User: The target is a ferredoxin from Spirochaeta thermophila, and the binder is a 63-residue minibinder.

Target sequence: MLLTCELDHVHLQQEVDPLMDLHSFLKSELRVTAVKGSCGSGYCGRCGVLIDDVFSLACMVPLFSVQQRRILTIVGFSSTPDYVDLEKGFHAEKVFPCGHCAPSRILLGHSLLVYAEHHQMDPRGIREHVAQFPCTCITPEEYTRGLVKALRFRQRRYGHY
Starting binder sequence: MEFLRWLLEQMINQLRRTMEQLEELLREFKSEEERDETRRRARRWLRKMRRQIRRLERRIERQ

The two are predicted to dock like this:
Amino acid sequence: MLLTCELDHVHLQQEVDPLMDLHSFLKSELRVTAVKGSCGSGYCGRCGVLIDDVFSLACMVPLFSVQQRRILTIVGFSSTPDYVDLEKGFHAEKVFPCGHCAPSRILLGHSLLVYAEHHQMDPRGIREHVAQFPCTCITPEEYTRGLVKALRFRQRRYGHY
Amino acid sequence: MEFLRWLLEQMINQLRRTMEQLEELLREFKSEEERDETRRRARRWLRKMRRQIRRLERRIERQ
């Protein structure tokens, strides 16, 4: 299969096994080492990517399903204004996920901020929602404080337009 | 719970798109042997995705 997609802001055309998982493709074929995780079953939650701005676990995604889609790893996401909102929020609230969890925590956090913006989320609901996605290095309380602060940075940025 | 329901919606939409894209993928193969092998591999993928959806549905229903 000739895969045609956008990966981290770059057009990609490559012959691939269409039934290979996206996680193995990123790590083994493309050498994107910033993508973490090793379970292959969606269990550890550390292989997070964005596919058309929606958080996905790369090990749960077959390559044929990303044809003509936009894929952002933490590498491509780190160059966006949306990343800066999260980095500022996490820094201001002293939220420091470890290197194994950070890519997915940031990308999942982005998906929640996008959701909150479009659905007028009650701030009380953020903590409850993030508790459903546990992490070994930051507490739901810490993660919530960082996300709430990041949401304010995001709202300021969009509110000026 | 609202974000969890939204993620479930996204997963169901992804499954629907994956099934449509599978039909397109199958038309690209030259032989029935290649199509049959692809169908077998794809059934494993579809079961994997459906299992994740059921897992999330059960978490929502426990509330």

The structures and effects discussed here all come from a structure prediction model's reading of the interface, and no experiment has confirmed them. The first variant is Q21E + W45N. Is it a stronger binder than the working design?

Model: No, it is predicted to be weaker, so the starting sequence remains the working design. Gln21, on the binder's first helix, packs against target Phe64 and Ser65 and hydrogen-bonds to the backbone of Ser65; Glu21 keeps only Phe64. On the second helix, Trp45 covers target Leu19, Asp21, Cys59, Met60, Val61 and Pro62 and bonds to the backbone of Leu19, while Asn45 touches only Pro62. The likely reason is the loss of a broad aromatic surface, though the pair doesn't separate the two changes.

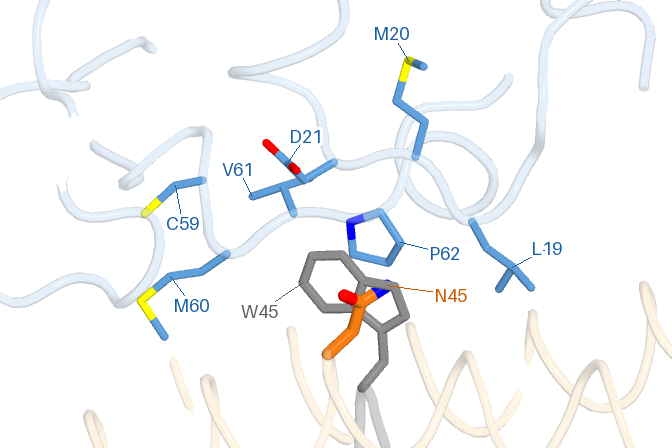
Close-up of W45N beside target Leu19, Met20, Asp21, Cys59, Met60, Val61 and Pro62, with the old side chain in gray, the new one in orange and the target in blue. These views use one predicted model apiece and draw its polar contacts as dashes; the text follows the consensus of the predictions, so the two can differ.

User: Next is F29K, in the loop between the helices. Assuming this variant were built, would it beat the working design at binding the target?

Model: Probably not; the prediction puts them about even, and the change isn't carried forward. Phe29 only grazes target Pro18, and Lys29 has no lasting contact at all. Binder Gln21 picks up a bond to the backbone of target Phe64. Presumably a side chain that does so little at the interface can be swapped at little cost.

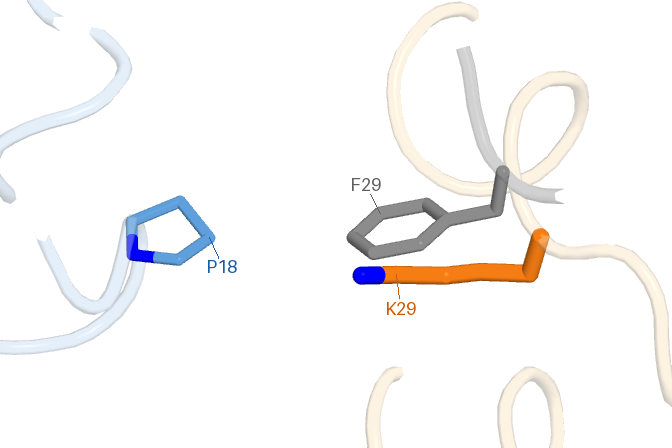
Close-up of F29K near target Pro18.

User: Take M1V + L22R. If both went into the binder, would the complex be more or less stable?

Model: Much less stable, by the prediction, so neither is kept. Met1, at the chain's start, uses its backbone to bond with target His129, and Leu22, on the first helix, packs on target Phe64. In the variant, the model can't settle on a placement for either new residue. A charged arginine is probably a poor partner for Phe64 where a greasy leucine was, but the valine came along too, so the blame can't be assigned.

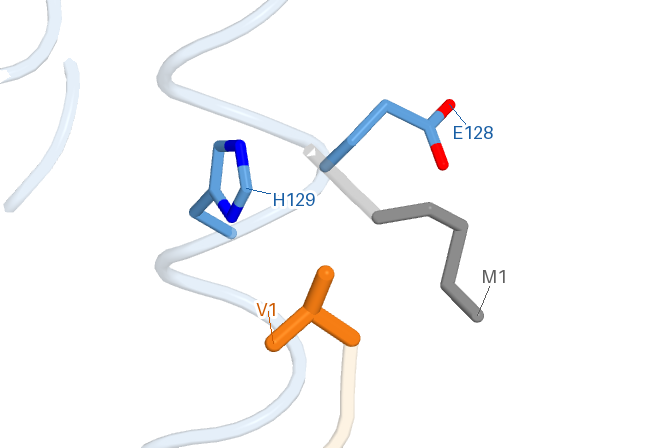
Close-up of M1V near target Glu128 and His129.

User: How would K48E, on the second helix, change the binder's engagement with the target?

Model: It is predicted to weaken it, and Lys48 stays. The lysine side chain bonds to the backbone of target Gly40 and Cys59 and lies against Met60. Glu48 keeps Met60 but loses both bonds. Farther off, Met1 gives up its backbone bond to His129 and Phe3 its contact with Leu108. This is a single change, so the loss belongs to it; the likely cause is swapping a long, positive side chain for a shorter, negative one.

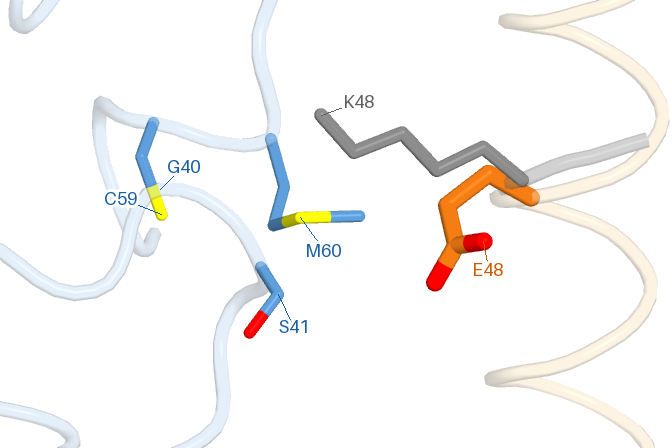
Close-up of K48E near target Gly40, Ser41, Cys59 and Met60.

User: Now R41W + Q52H, both on the second helix. Does this variant outperform the working design at binding?

Model: Yes, it is predicted to outperform it, and it becomes the working design. Arg41 forms a salt bridge with target Asp17 and packs on Leu19. Trp41 gives up the salt bridge but reaches Leu19, Pro62 and Phe64, and bonds to the backbone of Leu19. Residue 52 moves from Met60 to Gly42. Nearby, Trp45 trades its bond to Leu19's backbone for one to Met60's, and loses its packing on Asp21 and Met60, while Met49 gains Met60. A large aromatic plausibly suits this greasy patch better than a charge does, but the histidine may share the credit.

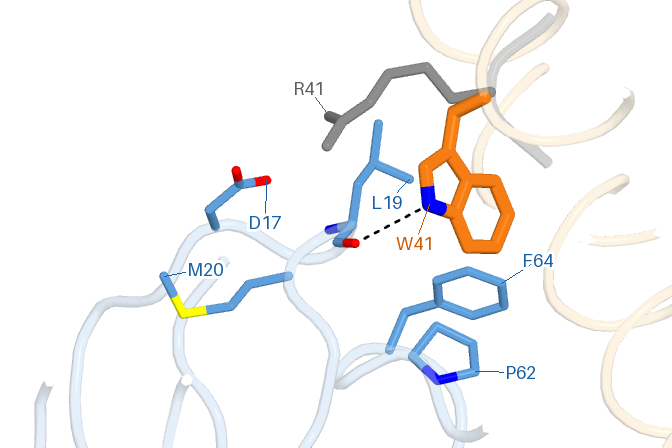
Close-up of R41W near target Asp17, Leu19, Met20, Pro62 and Phe64.

User: On that new working design, does L4M + H52E impair binding to the target?

Model: Yes, binding is predicted to be badly impaired, and both changes are dropped. Met4, on the first helix, still packs on target Gln132 and Phe133, just as Leu4 does. His52 packs on Gly42, whereas Glu52 only hovers near Ser41, Gly42, Tyr43 and Met60. Its neighbor Arg55 also loses a bond to the backbone of Ser41 and its packing on Tyr43. One possible reason is that the new negative charge draws Arg55 away, though the contacts can't rule out a cost from Met4.

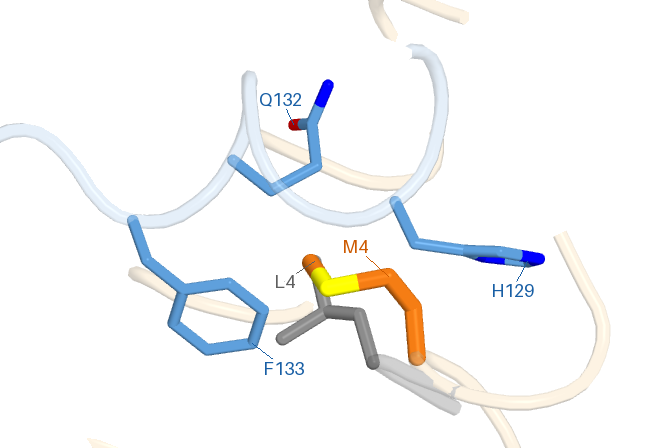
Close-up of L4M near target His129, Gln132 and Phe133.

User: Is the M1R + Q14K variant a stronger binder than the working design?

Model: No, the prediction makes it far weaker, and the working design stands. Residue 1 sits loosely by target His129 either way. Gln14, midway along the first helix, is only near Ser65 and Arg69, while Lys14 bonds to Ser56 and packs on Val61. His52 loses Gly42. Those shifts don't account for so large a drop, since position 14 actually gains contacts.

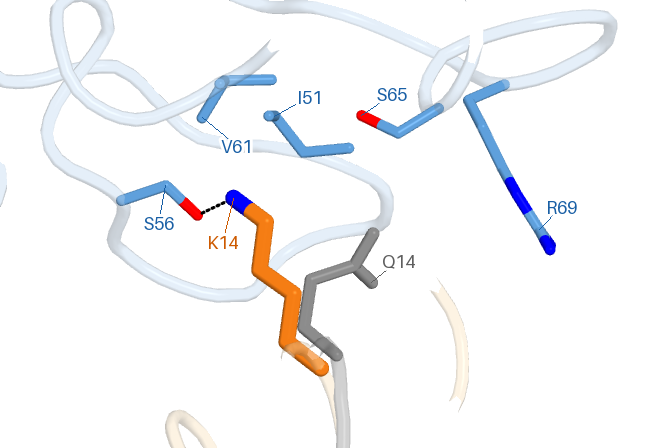
Close-up of Q14K near target Ile51, Ser56, Val61, Ser65 and Arg69.

User: Assuming the Q21N + R59F variant were built, would it beat the working design?

Model: Probably not; it is predicted to fall short, so Gln21 and Arg59 remain. Asn21 keeps target Phe64 but loses Ser65, perhaps because it is shorter than glutamine. Near the end of the second helix, Arg59 bonds to the backbone of Gln132; Phe59 packs on Ala131 and Gln132 instead, without that bond. Phe3 and Leu4 both come off Phe133. The variant doesn't show which change matters more.

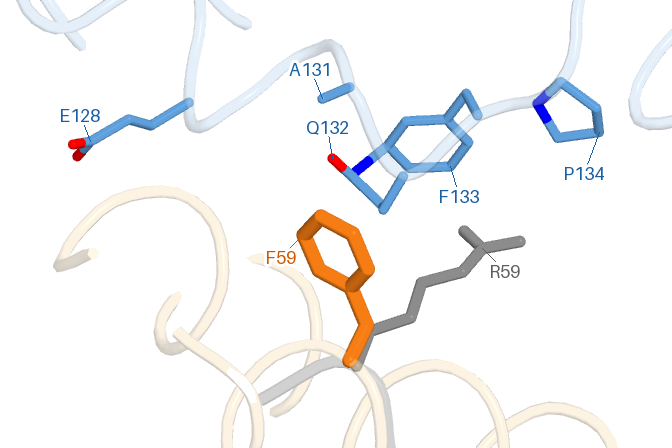
Close-up of R59F near target Glu128, Ala131, Gln132, Phe133 and Pro134.

User: If F3Y + R55A went into the binder, would the complex be more or less stable?

Model: Much less stable, as modelled, and neither is adopted. Phe3, at the start of the first helix, is surrounded by target Leu108, Ser111, Leu112, Tyr115, His129 and Phe133. Tyr3 holds only Leu112, Tyr115 and His129 of these, adding Met121 and a backbone bond to Tyr115. Leu4 and Leu7 lose Phe133 as well. On the second helix, Ala55 makes none of Arg55's contacts with Ser41 and Tyr43. Tyrosine's extra polar group may sit badly in a greasy pocket, but the lost arginine could matter just as much.

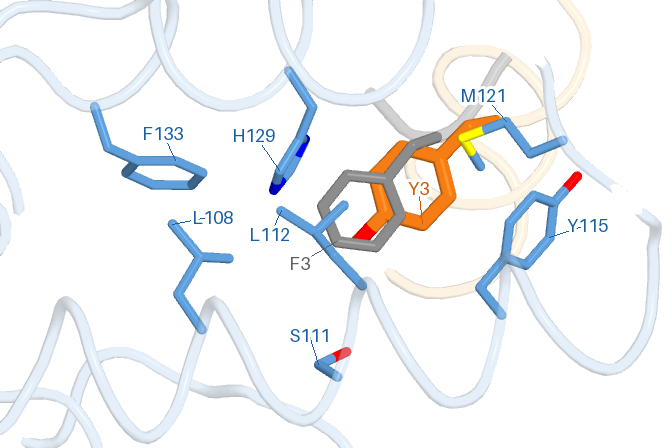
Close-up of F3Y near target Leu108, Ser111, Leu112, Tyr115, Met121, His129 and Phe133.

User: How would L22E + M49R change the binder's engagement with the target?

Model: It is predicted to weaken it severely, so both original residues stay. Leu22 packs on target Phe64 and Met49 on target Met60, one from each helix. With charges at both places, the model finds no dependable position for either side chain. The likely reason is that charged groups replace greasy ones against greasy partners, though the two effects can't be told apart.

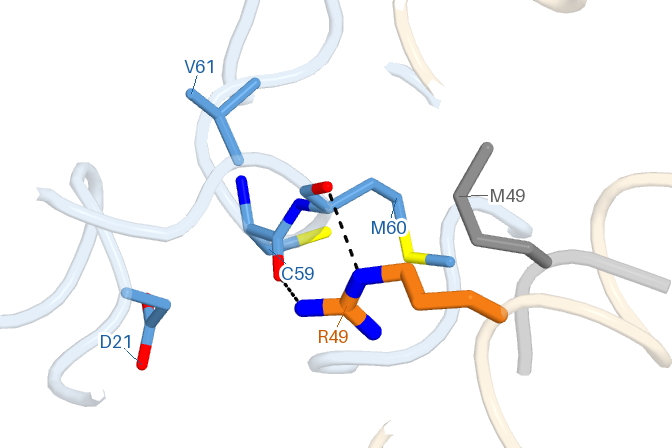
Close-up of M49R near target Asp21, Cys59, Met60 and Val61.

User: Does M1T outperform the working design at binding?

Model: No, it is predicted to underperform, and Met1 is retained. Oddly, the contacts look better: Met1 merely lies near target His129, while Thr1 packs on His129 and Gln132 and bonds to Gln132. Arg17 also packs on Arg69. Nothing in these contacts explains the loss, a reminder that more contacts don't guarantee a better prediction.

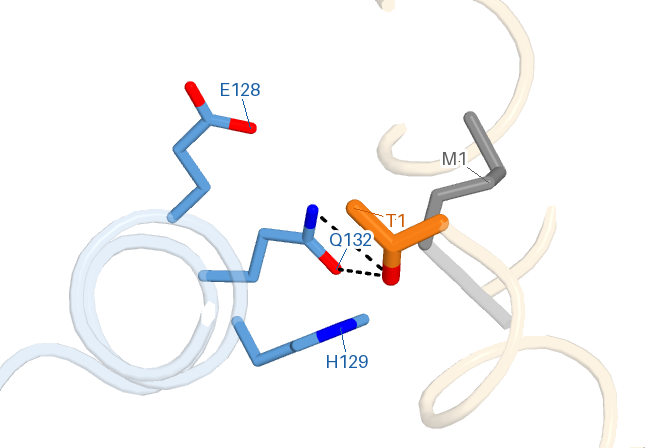
Close-up of M1T near target Glu128, His129 and Gln132.

User: Does F3M impair binding?

Model: Yes, the prediction shows it badly impaired, and Phe3 stays. Met3 keeps target Leu112 and Tyr115 and finds Met121 and Ile126, but leaves Leu108, Ser111, His129 and Phe133. Leu4 and Leu7 lose their hold on Phe133 too. With no other change present, the loss is down to this one. Methionine is greasy but not aromatic, so the ring itself probably matters here.

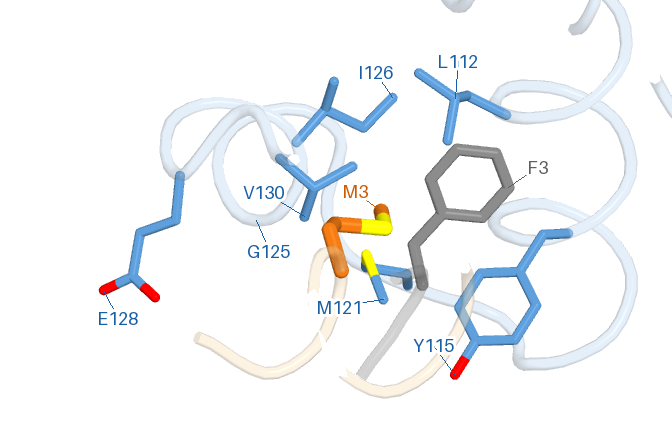
Close-up of F3M near target Leu112, Tyr115, Met121, Gly125, Ile126, Glu128 and Val130.

User: Is the E2S variant a stronger binder than the working design?

Model: Yes, it is predicted to be stronger, and Ser2 joins the working design. The side chain at position 2, in the loop ahead of the first helix, makes only loose contact before and after, near target Tyr115 and His129. The gains are next door: the backbone of Met1 now bonds to Tyr115, and that of Phe3 to His129. Perhaps a small, uncharged residue lets this end settle more closely.

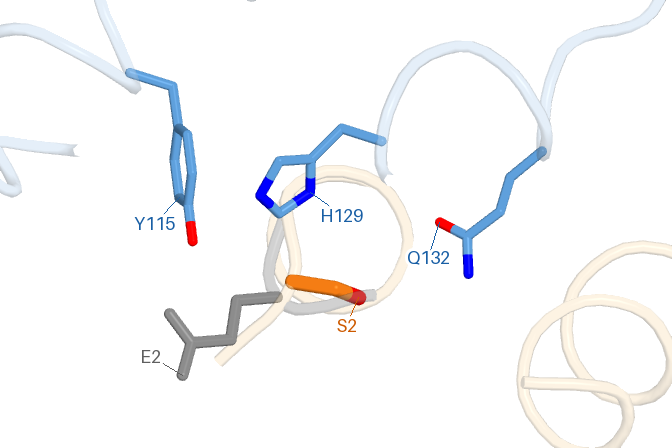
Close-up of E2S near target Tyr115, His129 and Gln132.

User: Assuming L25S were built on this updated design, would it beat it?

Model: Probably not; it is predicted to fall far short, so Leu25 stays. Near the end of the first helix, Leu25 packs on target Pro18 and Phe64, and Ser25 has no steady contact with the target. A small polar side chain likely can't replace leucine's greasy surface, and here no second change clouds the result.

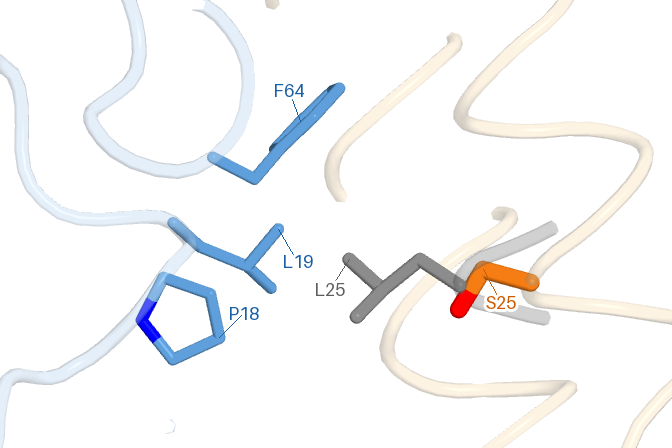
Close-up of L25S near target Pro18, Leu19 and Phe64.

User: If M11L + W41T went in, would the complex be more or less stable?

Model: Less stable, according to the prediction, and the working design is unchanged. Residue 11, on the first helix, has no steady contact as methionine and only grazes target Phe55 and Ser56 as leucine. Thr41 keeps Leu19 but loses Pro62, Phe64 and the bond to Leu19's backbone. Trp45 recovers its own bond there, along with Asp21 and Met60. The smaller side chain at 41 is the likelier culprit, but the pair can't prove it.

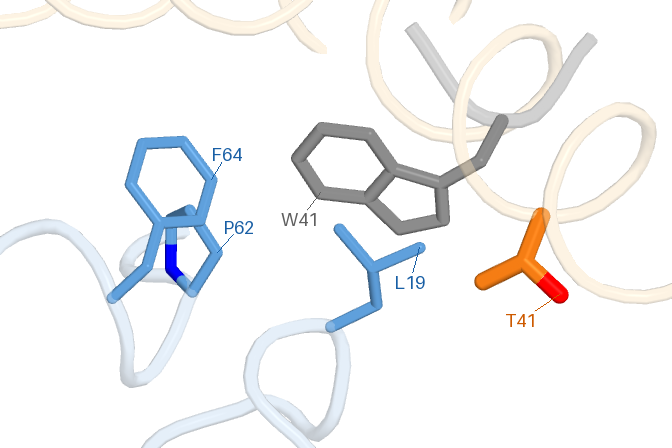
Close-up of W41T near target Leu19, Pro62 and Phe64.

User: How would E20G, on the first helix, change the binder's engagement?

Model: It is predicted to leave it about unchanged, and Glu20 is kept. Neither residue has a steady contact with the target, which probably explains the small effect. Glycine often loosens helices, so the result says little about how well the binder itself would fold.

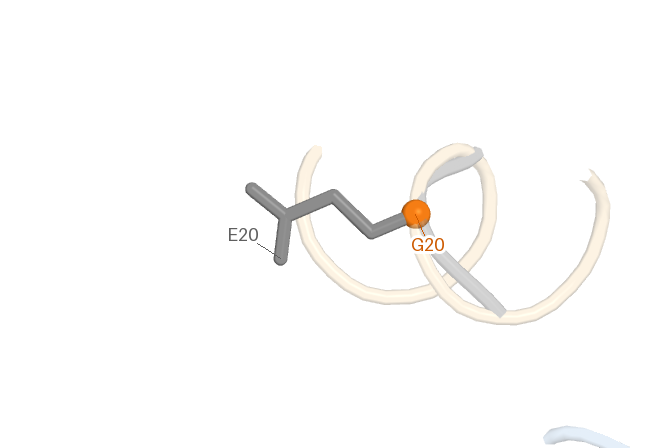
Close-up of E20G, with no target residue close enough to be drawn.

User: Does W41T, by itself, outperform the working design?

Model: No, it is predicted to underperform, so Trp41 stays. Thr41 again holds only target Leu19, losing Pro62, Phe64 and the backbone bond. Trp45 regains its bond to Leu19's backbone and its contact with Asp21, and Leu15 reaches Met60, but that doesn't make up the difference. The loss now rests on position 41 alone, most likely through the missing aromatic surface.

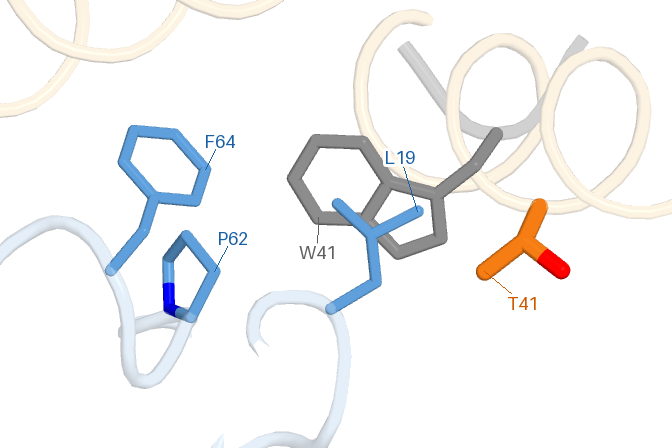
Close-up of W41T, tested singly, near target Leu19, Pro62 and Phe64.

User: Does T18I + M49H impair binding?

Model: Yes, binding is predicted to be strongly impaired, and neither change is taken up. Ile18, on the first helix, touches the same target residues as Thr18: Pro62, Phe64 and Ser65. His49 still packs on Met60 and even adds a bond to its backbone. The contacts therefore don't explain the drop, nor show which change causes it.

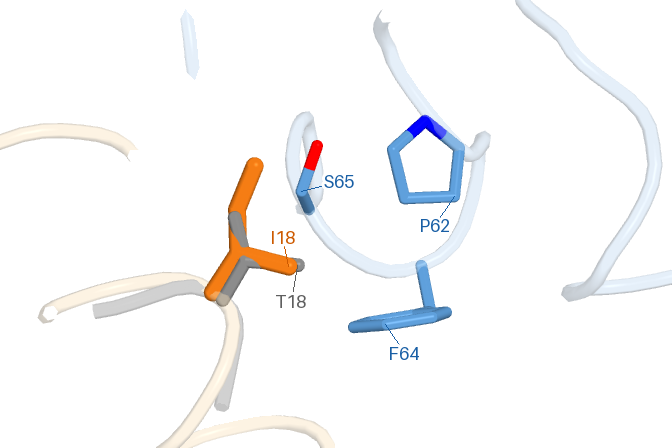
Close-up of T18I near target Pro62, Phe64 and Ser65.

User: And M11L alone: is it a stronger binder than the working design?

Model: No, the two are predicted to be about equivalent, and Met11 stays. Neither side chain has a steady contact with the target, so one greasy residue presumably stands in for the other. That also suggests the threonine at 41 accounts for most of the loss in M11L + W41T.

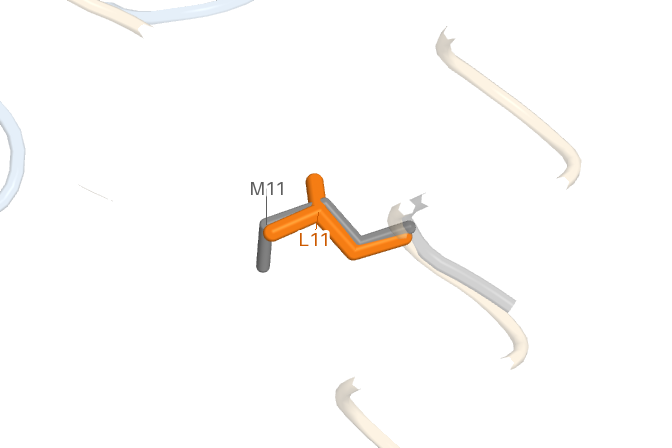
Close-up of M11L, with no target residue close enough to be drawn.

User: Which design comes out best overall?

Model: The one carrying E2S, R41W and Q52H, which is predicted to be far better than the starting sequence.

Best binder sequence: MSFLRWLLEQMINQLRRTMEQLEELLREFKSEEERDETRRWARRWLRKMRRHIRRLERRIERQ

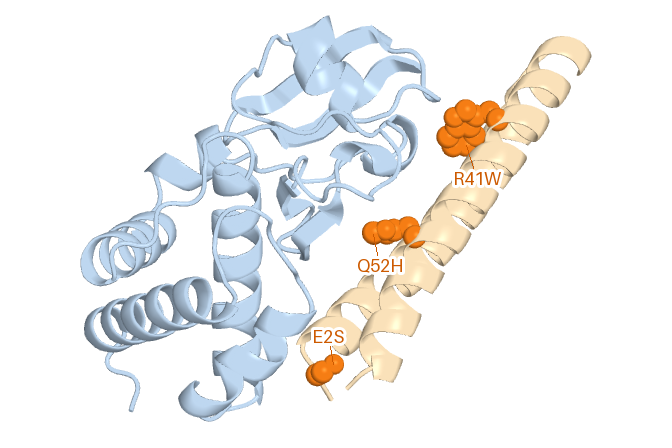
The whole complex, with the target in pale blue, the binder in pale orange and the side chains that differ from the start as orange spheres.

User: So what does this target want from a binder?

Model: The predictions favor two helices that put greasy side chains on the target's greasy patches, with polar ones reaching its backbone at the edges. Phe3 anchors one end, among target Leu108, Leu112, Tyr115 and Phe133. Methionine there is costly by itself, and tyrosine fares badly in a pair, so keep phenylalanine.

Around target Leu19, Pro62 and Phe64, position 41 favors tryptophan over threonine; its advantage over arginine was seen only alongside Q52H. Leu25 should stay greasy, since serine alone costs a great deal. Leu22 and Met49 probably should too: charges at either appear only in pairs that do much worse, and histidine at 49 also sits in a losing pair. Trp45 likely needs its broad surface, though its asparagine swap was paired as well.

Among the polar positions, Lys48 should remain a long, positive side chain near Gly40 and Cys59; glutamate alone weakens the prediction. Gln21 and Arg55 look worth keeping, and glutamate at 52 worth avoiding, all on paired evidence. Serine suits position 2 better than glutamate. Met1 is best left alone, though the contacts don't say why. Positions 11, 20 and 29 tolerate the changes tried, so they are better places to adjust other properties than to look for gains in predicted affinity.